# Fitting a nanobody to a DUF4760 protein

How can a few antibody loops grip a surface that is partly greasy and partly polar? The site on this target, a DUF4760 domain-containing protein from Pseudomonadota, is mostly helical and mixes aromatic and aliphatic side chains with amides and charges. A binder has to cover the nonpolar patches while giving buried polar groups hydrogen-bond partners.

Target, possibly one domain of the full protein: MIDDETLRLWEFGSYLVTVVGLPLAAFALWRESRAERENERKEIEQRDEETYLRLSEQYTEFVRDVLAYPELGLHPRLPAPSGLDADQAARRLLFFEMLIALFERAYILLYEEASDPQGARRWQSWADTMQQWCAREDFRDALPGLLVGEDPAFSTYILGLRVPSAATRTSG

Starting nanobody: QVQLQESGGGLVQPGGSLRLSCAASGTSFSLNYMGWYRQAPGKERELVASIWSDGTIDYAESVEGRFTISRDNVKNTLYLQMNSLKPEDTAMYYCRDILRNSWGQGTQVTVSS

A model of the two together, with the target as the first chain:
């Protein structure tokens, strides 16, 4: 049979395990949970950065392709060229189609993330590029045809970037 | 970065009026693509009114003729004048910079007897 001294030792040991062990277990769980949240944040940030870099590389490839056809004036800050023949006009339209596909991809992948400070900087670069192209008359005039069959949210967004004469009001 | 702060919400009786304000700071407001959204309890957030970059204005069908969106580029402030308020207009109202996908914190509008 257990004597009174042995029972007291077991009760004391039980209290020690509870008083020390529970706080230590809680601290270990808190530390592991904090480490898991930090790892998840880092993984999300790395994935978002890779997506941004891939899109930026695709735009750079577009720019390199455009350099082969300087007569098309495919720089967003240059005026739209006049006097293009039918082959040149068709080629320009294909570049506009490529550009719209790239803008739609950037919108789908980056726009929802723009509410965070890091995401806001990534999106600002793309938004600025889209605004520059939408200021060009030839691209702006082609937009409705280029958007046939594209994502409706993207189509509404980019049409809202057009900046015609300030006196003009149109229903969309 | 654009920072948006709404104000002007409150409690009002049916048929009353409120004017919401959204003070914007950061980049040029005159180039922004802006909107007002609302979210009633248990419902999804919905567009109420927007101003496009070219000045085109769109209203949700439920508020057309009663609400007016406007902006003051000197004060960098977006407004929503709400007239003939109904109990179904009760919601949290948000200002949004649509170009940048930036939201304000919201202002509560409550229409009740």
């Amino acid at each position: 049979m257990i004597d009174d001294e042995t029972l007291r030792l077991w009760e004391f040991g039980s209290y020690l395990v509870t008083v020390v062990g529970l706080p230590l277990a809680a601290f270990a769980l808190w530390r592991e949970s904090r480490a898991e949240r930090e790892n998840e944040r880092k993984e999300i940030e790395q994935r978002d950065e890779e997506t941004y870099l891939r899109l930026s590389e695709q735009y750079t490839e577009f720019v390199r392709d455009v350099l082969a056809y300087p007569e098309l004036g495919l720089h967003p800050r240059l005026p739209a060229p006049s006097g293009l023949d039918a082959d040149q006009a068709a080629r320009r339209l294909l570049f506009f189609e490529m550009l719209i596909a790239l803008f739609e991809r950037a919108y789908i992948l980056l726009y929802e993330e723009a509410s965070d400070p890091q995401g806001a900087r990534r999106w600002q670069s793309w938004a600025d590029t889209m605004q520059q192209w939408c200021a060009r008359e030839d691209f702006r005039d082609a937009l409705p045809g280029l958007l046939v069959g594209e994502d409706p949210a993207f189509s509404t967004y980019i049409l809202g970037l057009r900046v015609p004469s300030a006196a003009t009001r149109t229903s969309g | 970065q654009v920072q948006l702060q709404e104000s002007g919400g409150g409690l009002v009786q049916p048929g009353g009026s409120l004017r919401l304000s959204c003070a914007a700071s950061g980049t040029s407001f005159s180039l922004n693509y802006m909107g007002w959204y609302r979210q009633a309890p248990g419902k999804e957030r919905e567009l109420v009114a927007s101003i496009w970059s070219d000045g085109t204005i769109d209203y949700a069908e439920s508020v057309e003729g009663r609400f007016t969106i406007s902006r003051d580029n000197v004060k960098n402030t977006l407004y929503l004048q709400m007239n003939s308020l109904k109990p179904e207009d009760t919601a949290m109202y948000y200002c949004r910079d649509i170009l940048r996908n930036s939201w304000g914190q919201g202002t509560q509008v409550t229409v009740s007897s």

Residues are numbered sequentially along each chain, not by an antibody scheme. All structures and outcomes here are computed, and none has been tested experimentally. Each mutant is made from and compared with the baseline, the best design so far. Edits are always in the nanobody, whose binding loops are CDR1, CDR2 and CDR3.

## Y33V+D54I

What happens when branched aliphatic side chains enter CDR1 and CDR2?

Prediction: Binding is much weaker, with no reliable docking. In the baseline, Y33 lies against target Y157, G160 and L161 and hydrogen-bonds to the T156 backbone, while D54 touches target V163 and P164. Valine lacks tyrosine's reach and isoleucine lacks aspartate's polarity, but their effects cannot be separated.

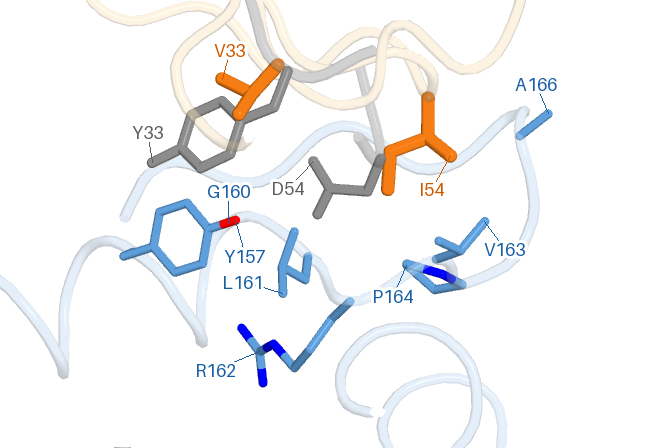
Y33V+D54I overlaid on the baseline pose near target Y157, G160, L161 and V163, with old side chains gray, new ones orange and target residues blue. In every panel, a dashed line is a polar contact in that particular model; the text follows the consensus of the predictions, so the two can differ.

## D54G

How does CDR2 fare without this side chain?

Prediction: The mutant binds far more weakly and finds no dependable pose. Glycine removes the atoms that meet target V163 and P164 and may also loosen the loop.

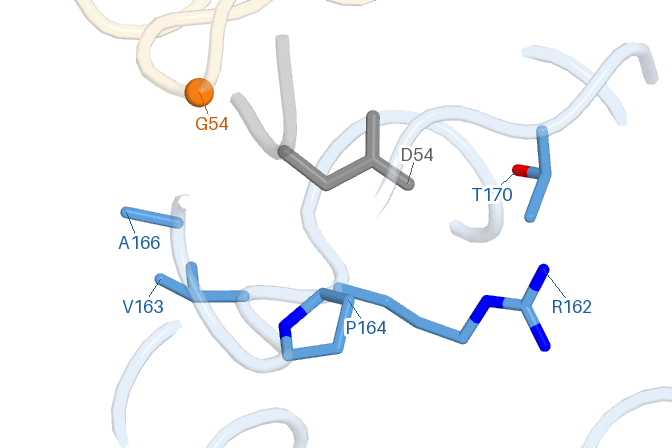
D54G overlaid on the baseline pose beside target R162, V163 and P164.

## Y33W

What does a larger ring do in CDR1?

Prediction: Binding weakens sharply, and the complex has no trustworthy arrangement. Tryptophan lacks the hydroxyl with which Y33 reaches the target's T156 backbone, and it may fit poorly against Y157, G160 and L161. The starting design remains the baseline.

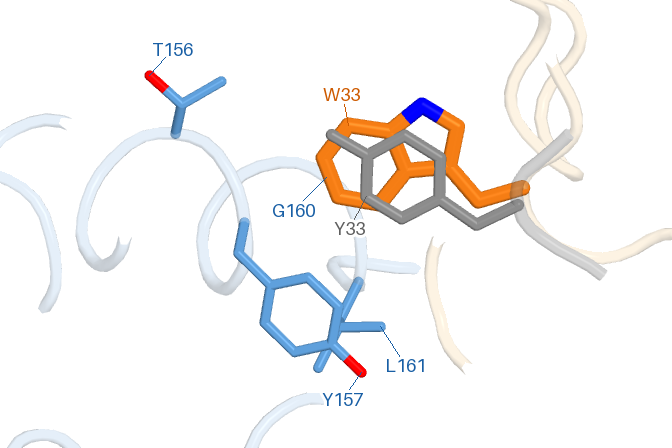
Y33W overlaid on the baseline pose near target T156, Y157, G160 and L161.

## T56L

Does a greasier residue in CDR2 matter?

Prediction: Binding is essentially unchanged. Neither threonine nor leucine touches the target consistently, so the added hydrophobic surface apparently has nothing to cover. T56 stays.

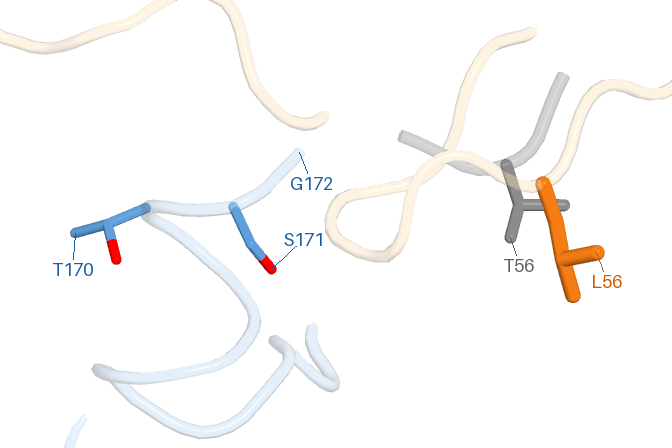
T56L with target T170, S171 and G172.

## T56R+L99Y

What follows from a charge in CDR2 and a ring in CDR3?

Prediction: Much weaker binding results, without a settled pose. T56 has no lasting contact, whereas L99 rests on target A127 and Q131 and hydrogen-bonds through its backbone to W123 and Y157. A rigid ring crowding that spot is the likelier cause, though the arginine may contribute.

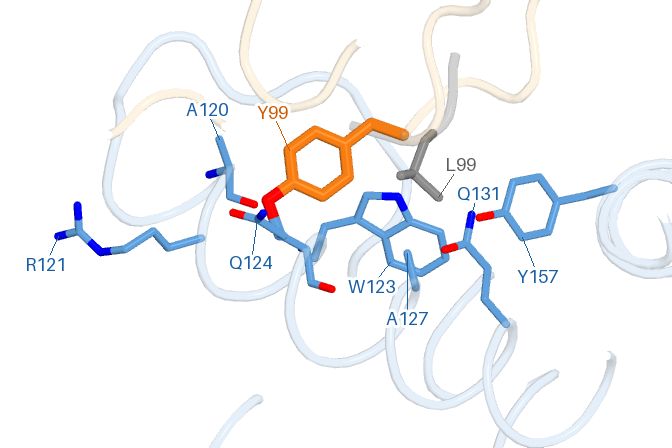
L99Y near target W123, A127, Q131 and Y157.

## S53W+R100K

How does the nanobody respond to a bulky CDR2 residue and a different CDR3 cation?

Prediction: Binding falls steeply, and no convincing complex forms. S53 sits against target L161 and hydrogen-bonds to the G160 backbone, an approach probably too close for tryptophan. Lysine may also fail to reproduce the R100 hydrogen bond to target Q124.

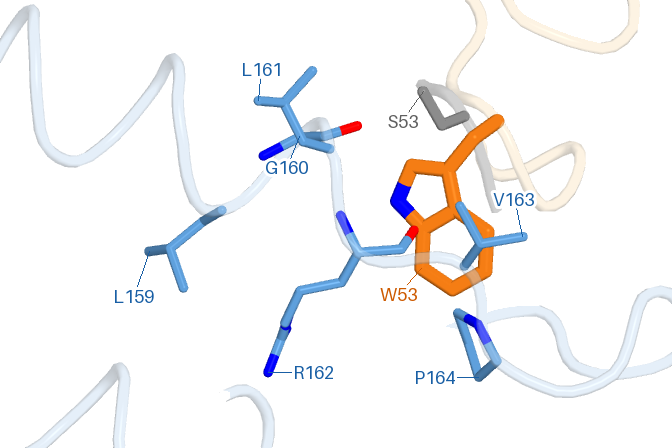
S53W overlaid on the baseline pose along target L159 to P164.

## S28D+R100Y

What do an acid in CDR1 and a tyrosine in CDR3 bring?

Prediction: Binding is stronger, and this mutant becomes the baseline. Where R100 hydrogen-bonds to target Q124, Y100 lies across Q124 and A127 and hydrogen-bonds to D128. Neighbouring L99 also gains contact with target L161. A flat ring with a polar tip plausibly suits this helix face. Position 28 makes no regular contact either way, so tyrosine is the likelier contributor, though it is not tested alone.

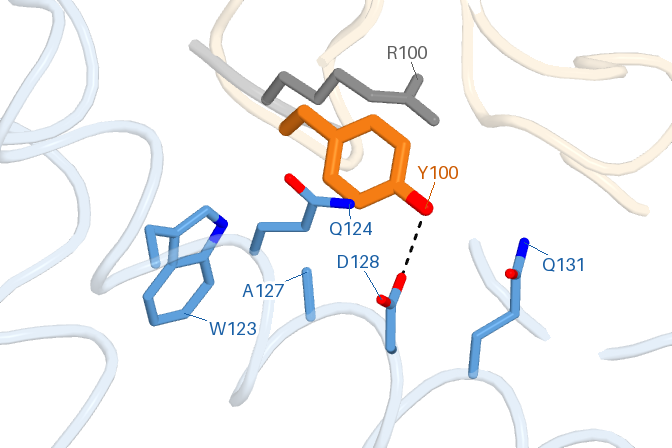
R100Y near target Q124, A127 and D128.

## Y100D+N101S

What if two adjacent CDR3 residues become smaller?

Prediction: This pair makes binding far weaker and leaves the pose uncertain. Aspartate removes the ring covering target Q124 and A127 and could repel D128. Serine may be too short to replace N101, which touches target Y111 and hydrogen-bonds to its backbone.

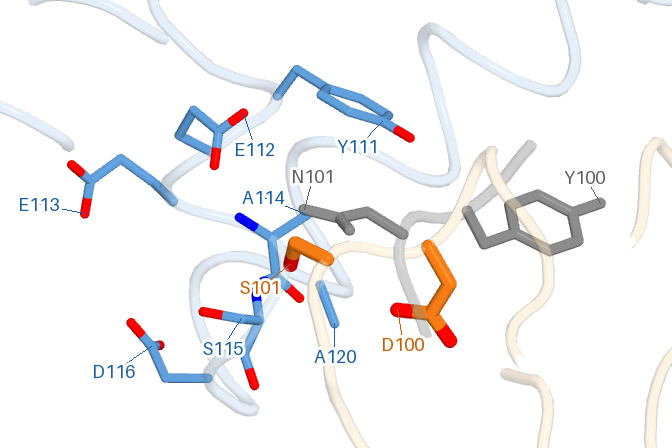
Y100D+N101S overlaid on the baseline pose near target Y111, E112, A114 and A120.

## G55S+L99M

How do a serine in CDR2 and a methionine in CDR3 perform?

Prediction: The mutant binds more strongly, and both edits carry forward. M99 keeps leucine's backbone hydrogen bonds to target W123 and Y157 and its packing on A127 and L161, and it also reaches Q131. Nanobody S53 and the L31 backbone gain hydrogen bonds to that same glutamine. Flexible methionine may let the loops settle closer. S55, like the glycine before it, stays off the target, but could help by shaping CDR2.

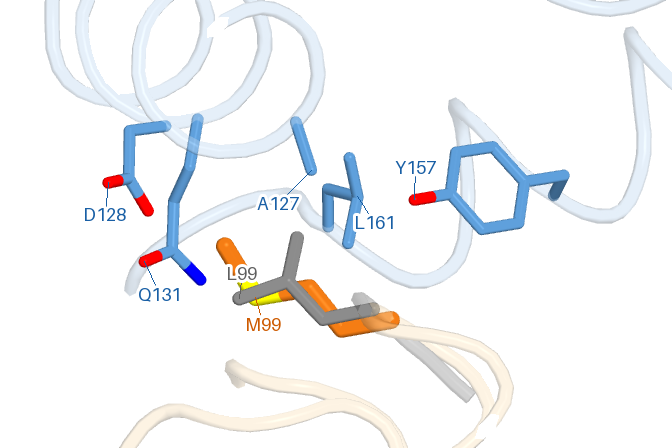
L99M among target A127, Q131, Y157 and L161.

## F29L

What comes of trading a CDR1 ring for an aliphatic chain?

Prediction: Stronger binding makes this the new baseline. Neither residue has a persistent target contact, but nearby L31 now packs against target R169. The effect is probably indirect, perhaps a shift in how CDR1 sits.

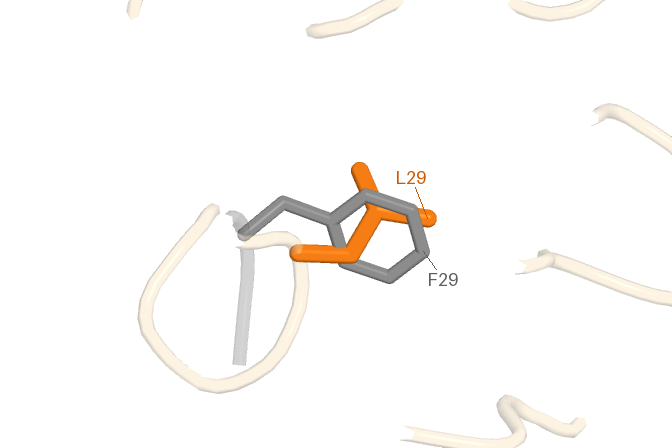
F29L, with no target residue close enough to be drawn.

## R96K+I98K

How do two lysines behave in CDR3?

Prediction: Binding becomes much weaker. R96 hydrogen-bonds to target Y111, but the shorter K96 only grazes it. K98 retains the backbone hydrogen bond to Y111 yet loses isoleucine's packing on target Y157. Lysine seems a poor stand-in for both arginine's broad polar head and isoleucine's compact hydrocarbon, though either loss could dominate.

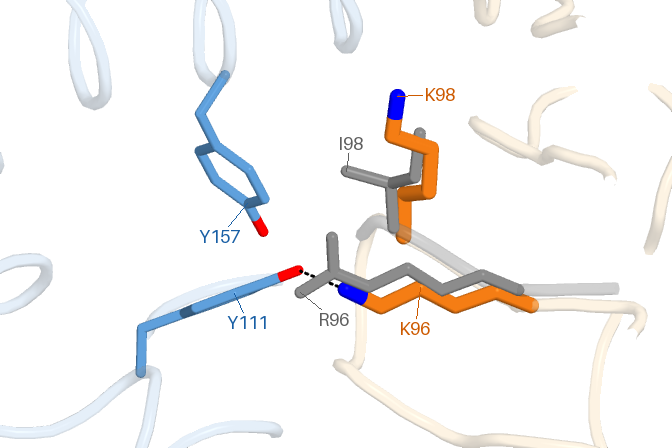
R96K+I98K beside target Y111 and Y157.

## W52F+Y100R

What is the effect of a smaller CDR2 ring with arginine restored in CDR3?

Prediction: The result is far weaker binding. W52 covers target L159 and G160, while F52 reaches only G160. R100 forms a salt bridge with target D128 but gives up tyrosine's packing along that helix, and L31 loses target R169. The charge pair apparently cannot offset the combined loss of packing.

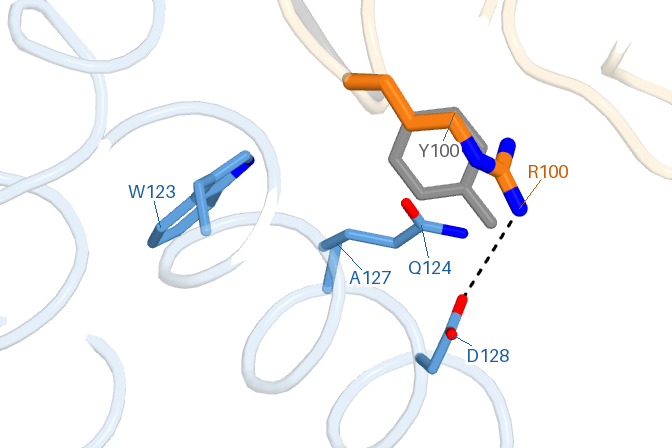
Y100R near target Q124, A127 and D128.

## S55H+N101F

What happens when rings replace small polar residues in CDR2 and CDR3?

Prediction: Binding drops greatly, with no well-defined docking. Phenylalanine cannot make the N101 side-chain hydrogen bond to the target's Y111 backbone. S55 has no stable contact to lose, although histidine could disturb its loop.

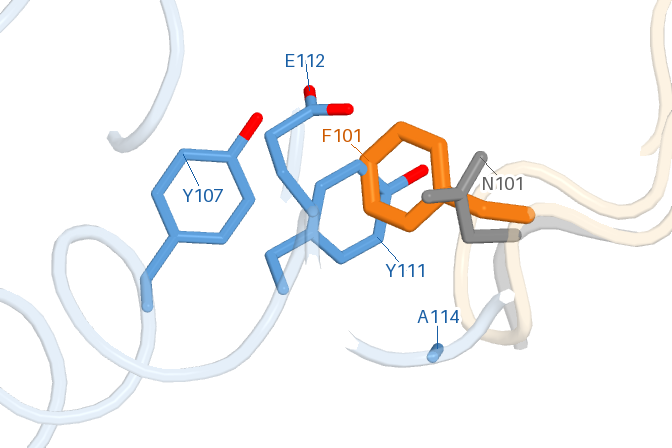
N101F overlaid on the baseline pose near target Y107, Y111, E112 and A114.

## Y33W+S55D

How does tryptophan at 33 fare in the current baseline, alongside an acid in CDR2?

Prediction: Again binding is much weaker, although a pose persists. W33 keeps target Y157 and G160 but loses L161. In CDR2, W52 loses target L159, and S53 loses its hydrogen bond to Q131 and its backbone pairing with G160. Together with the earlier Y33W result, this suggests that the larger ring fits badly. D55 remains out of contact but may share responsibility.

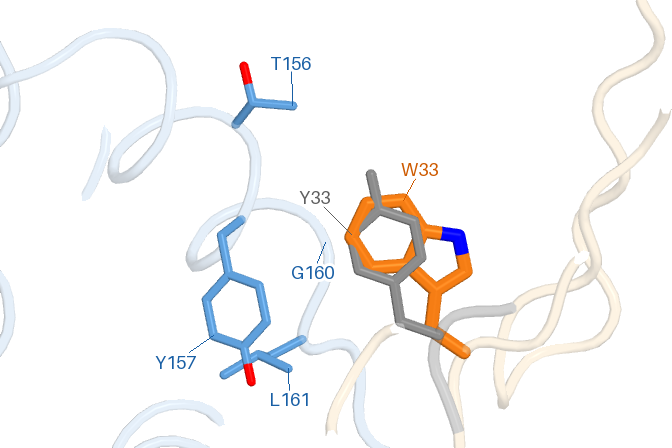
Y33W near target T156, Y157, G160 and L161.

## N101H

What does a polar ring do in place of this CDR3 amide?

Prediction: This single edit leaves binding far weaker. H101 touches target Y111 and additionally A114, but the hydrogen bond to the Y111 backbone disappears, as does the contact of L31 with target R169. Asparagine's hydrogen-bond geometry seems to matter more than extra surface, consistent with the serine and phenylalanine mutants.

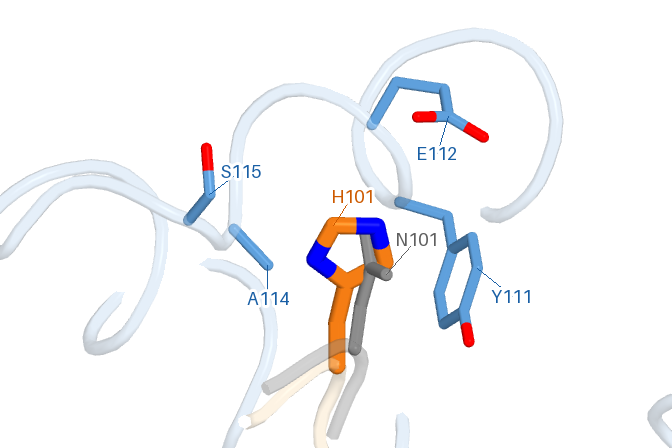
N101H beside target Y111, E112, A114 and S115.

## What the target wants

The best design carries S28D+F29L+G55S+L99M+R100Y. Its predicted binding is much stronger than that of the starting nanobody, and its interface is modelled with confidence.

Final nanobody: QVQLQESGGGLVQPGGSLRLSCAASGTDLSLNYMGWYRQAPGKERELVASIWSDSTIDYAESVEGRFTISRDNVKNTLYLQMNSLKPEDTAMYYCRDIMYNSWGQGTQVTVSS

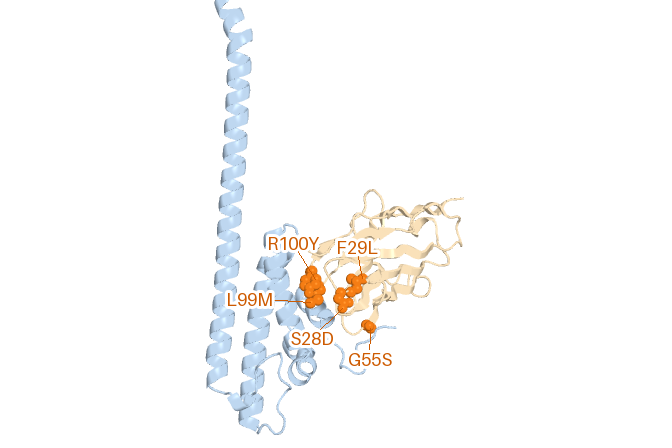
The whole final complex, with the target pale blue, the nanobody pale orange and side chains that differ from the start as orange spheres.

In CDR3, the predictions favor arginine at 96 and asparagine at 101 to hydrogen-bond with target Y111, and a compact hydrophobic residue at 98 against Y157. They favor flexible methionine at 99, among target A127, Q131 and L161, and tyrosine at 100, covering the helix while hydrogen-bonding to D128. Several of these preferences rest on paired edits.

In CDR1 and CDR2, they favor tyrosine at 33 and tryptophan at 52 over the target's Y157 to L161 stretch, and a small polar serine at 53 beside G160 and Q131. Aspartate is preferred at 54, whose backbone pairs with that of target R162 in the final model. L31 contacts target Q131 and R169, and leucine at 29 appears to help indirectly.

The predictions argue against tryptophan at 33, glycine at 54 and histidine at 101. With less certainty, they also disfavor rings at 53 and 99, lysine at 96 and 98, and a charge in place of the ring at 100. Overall, they favor close packing that preserves the hydrogen bonds to the target's backbone.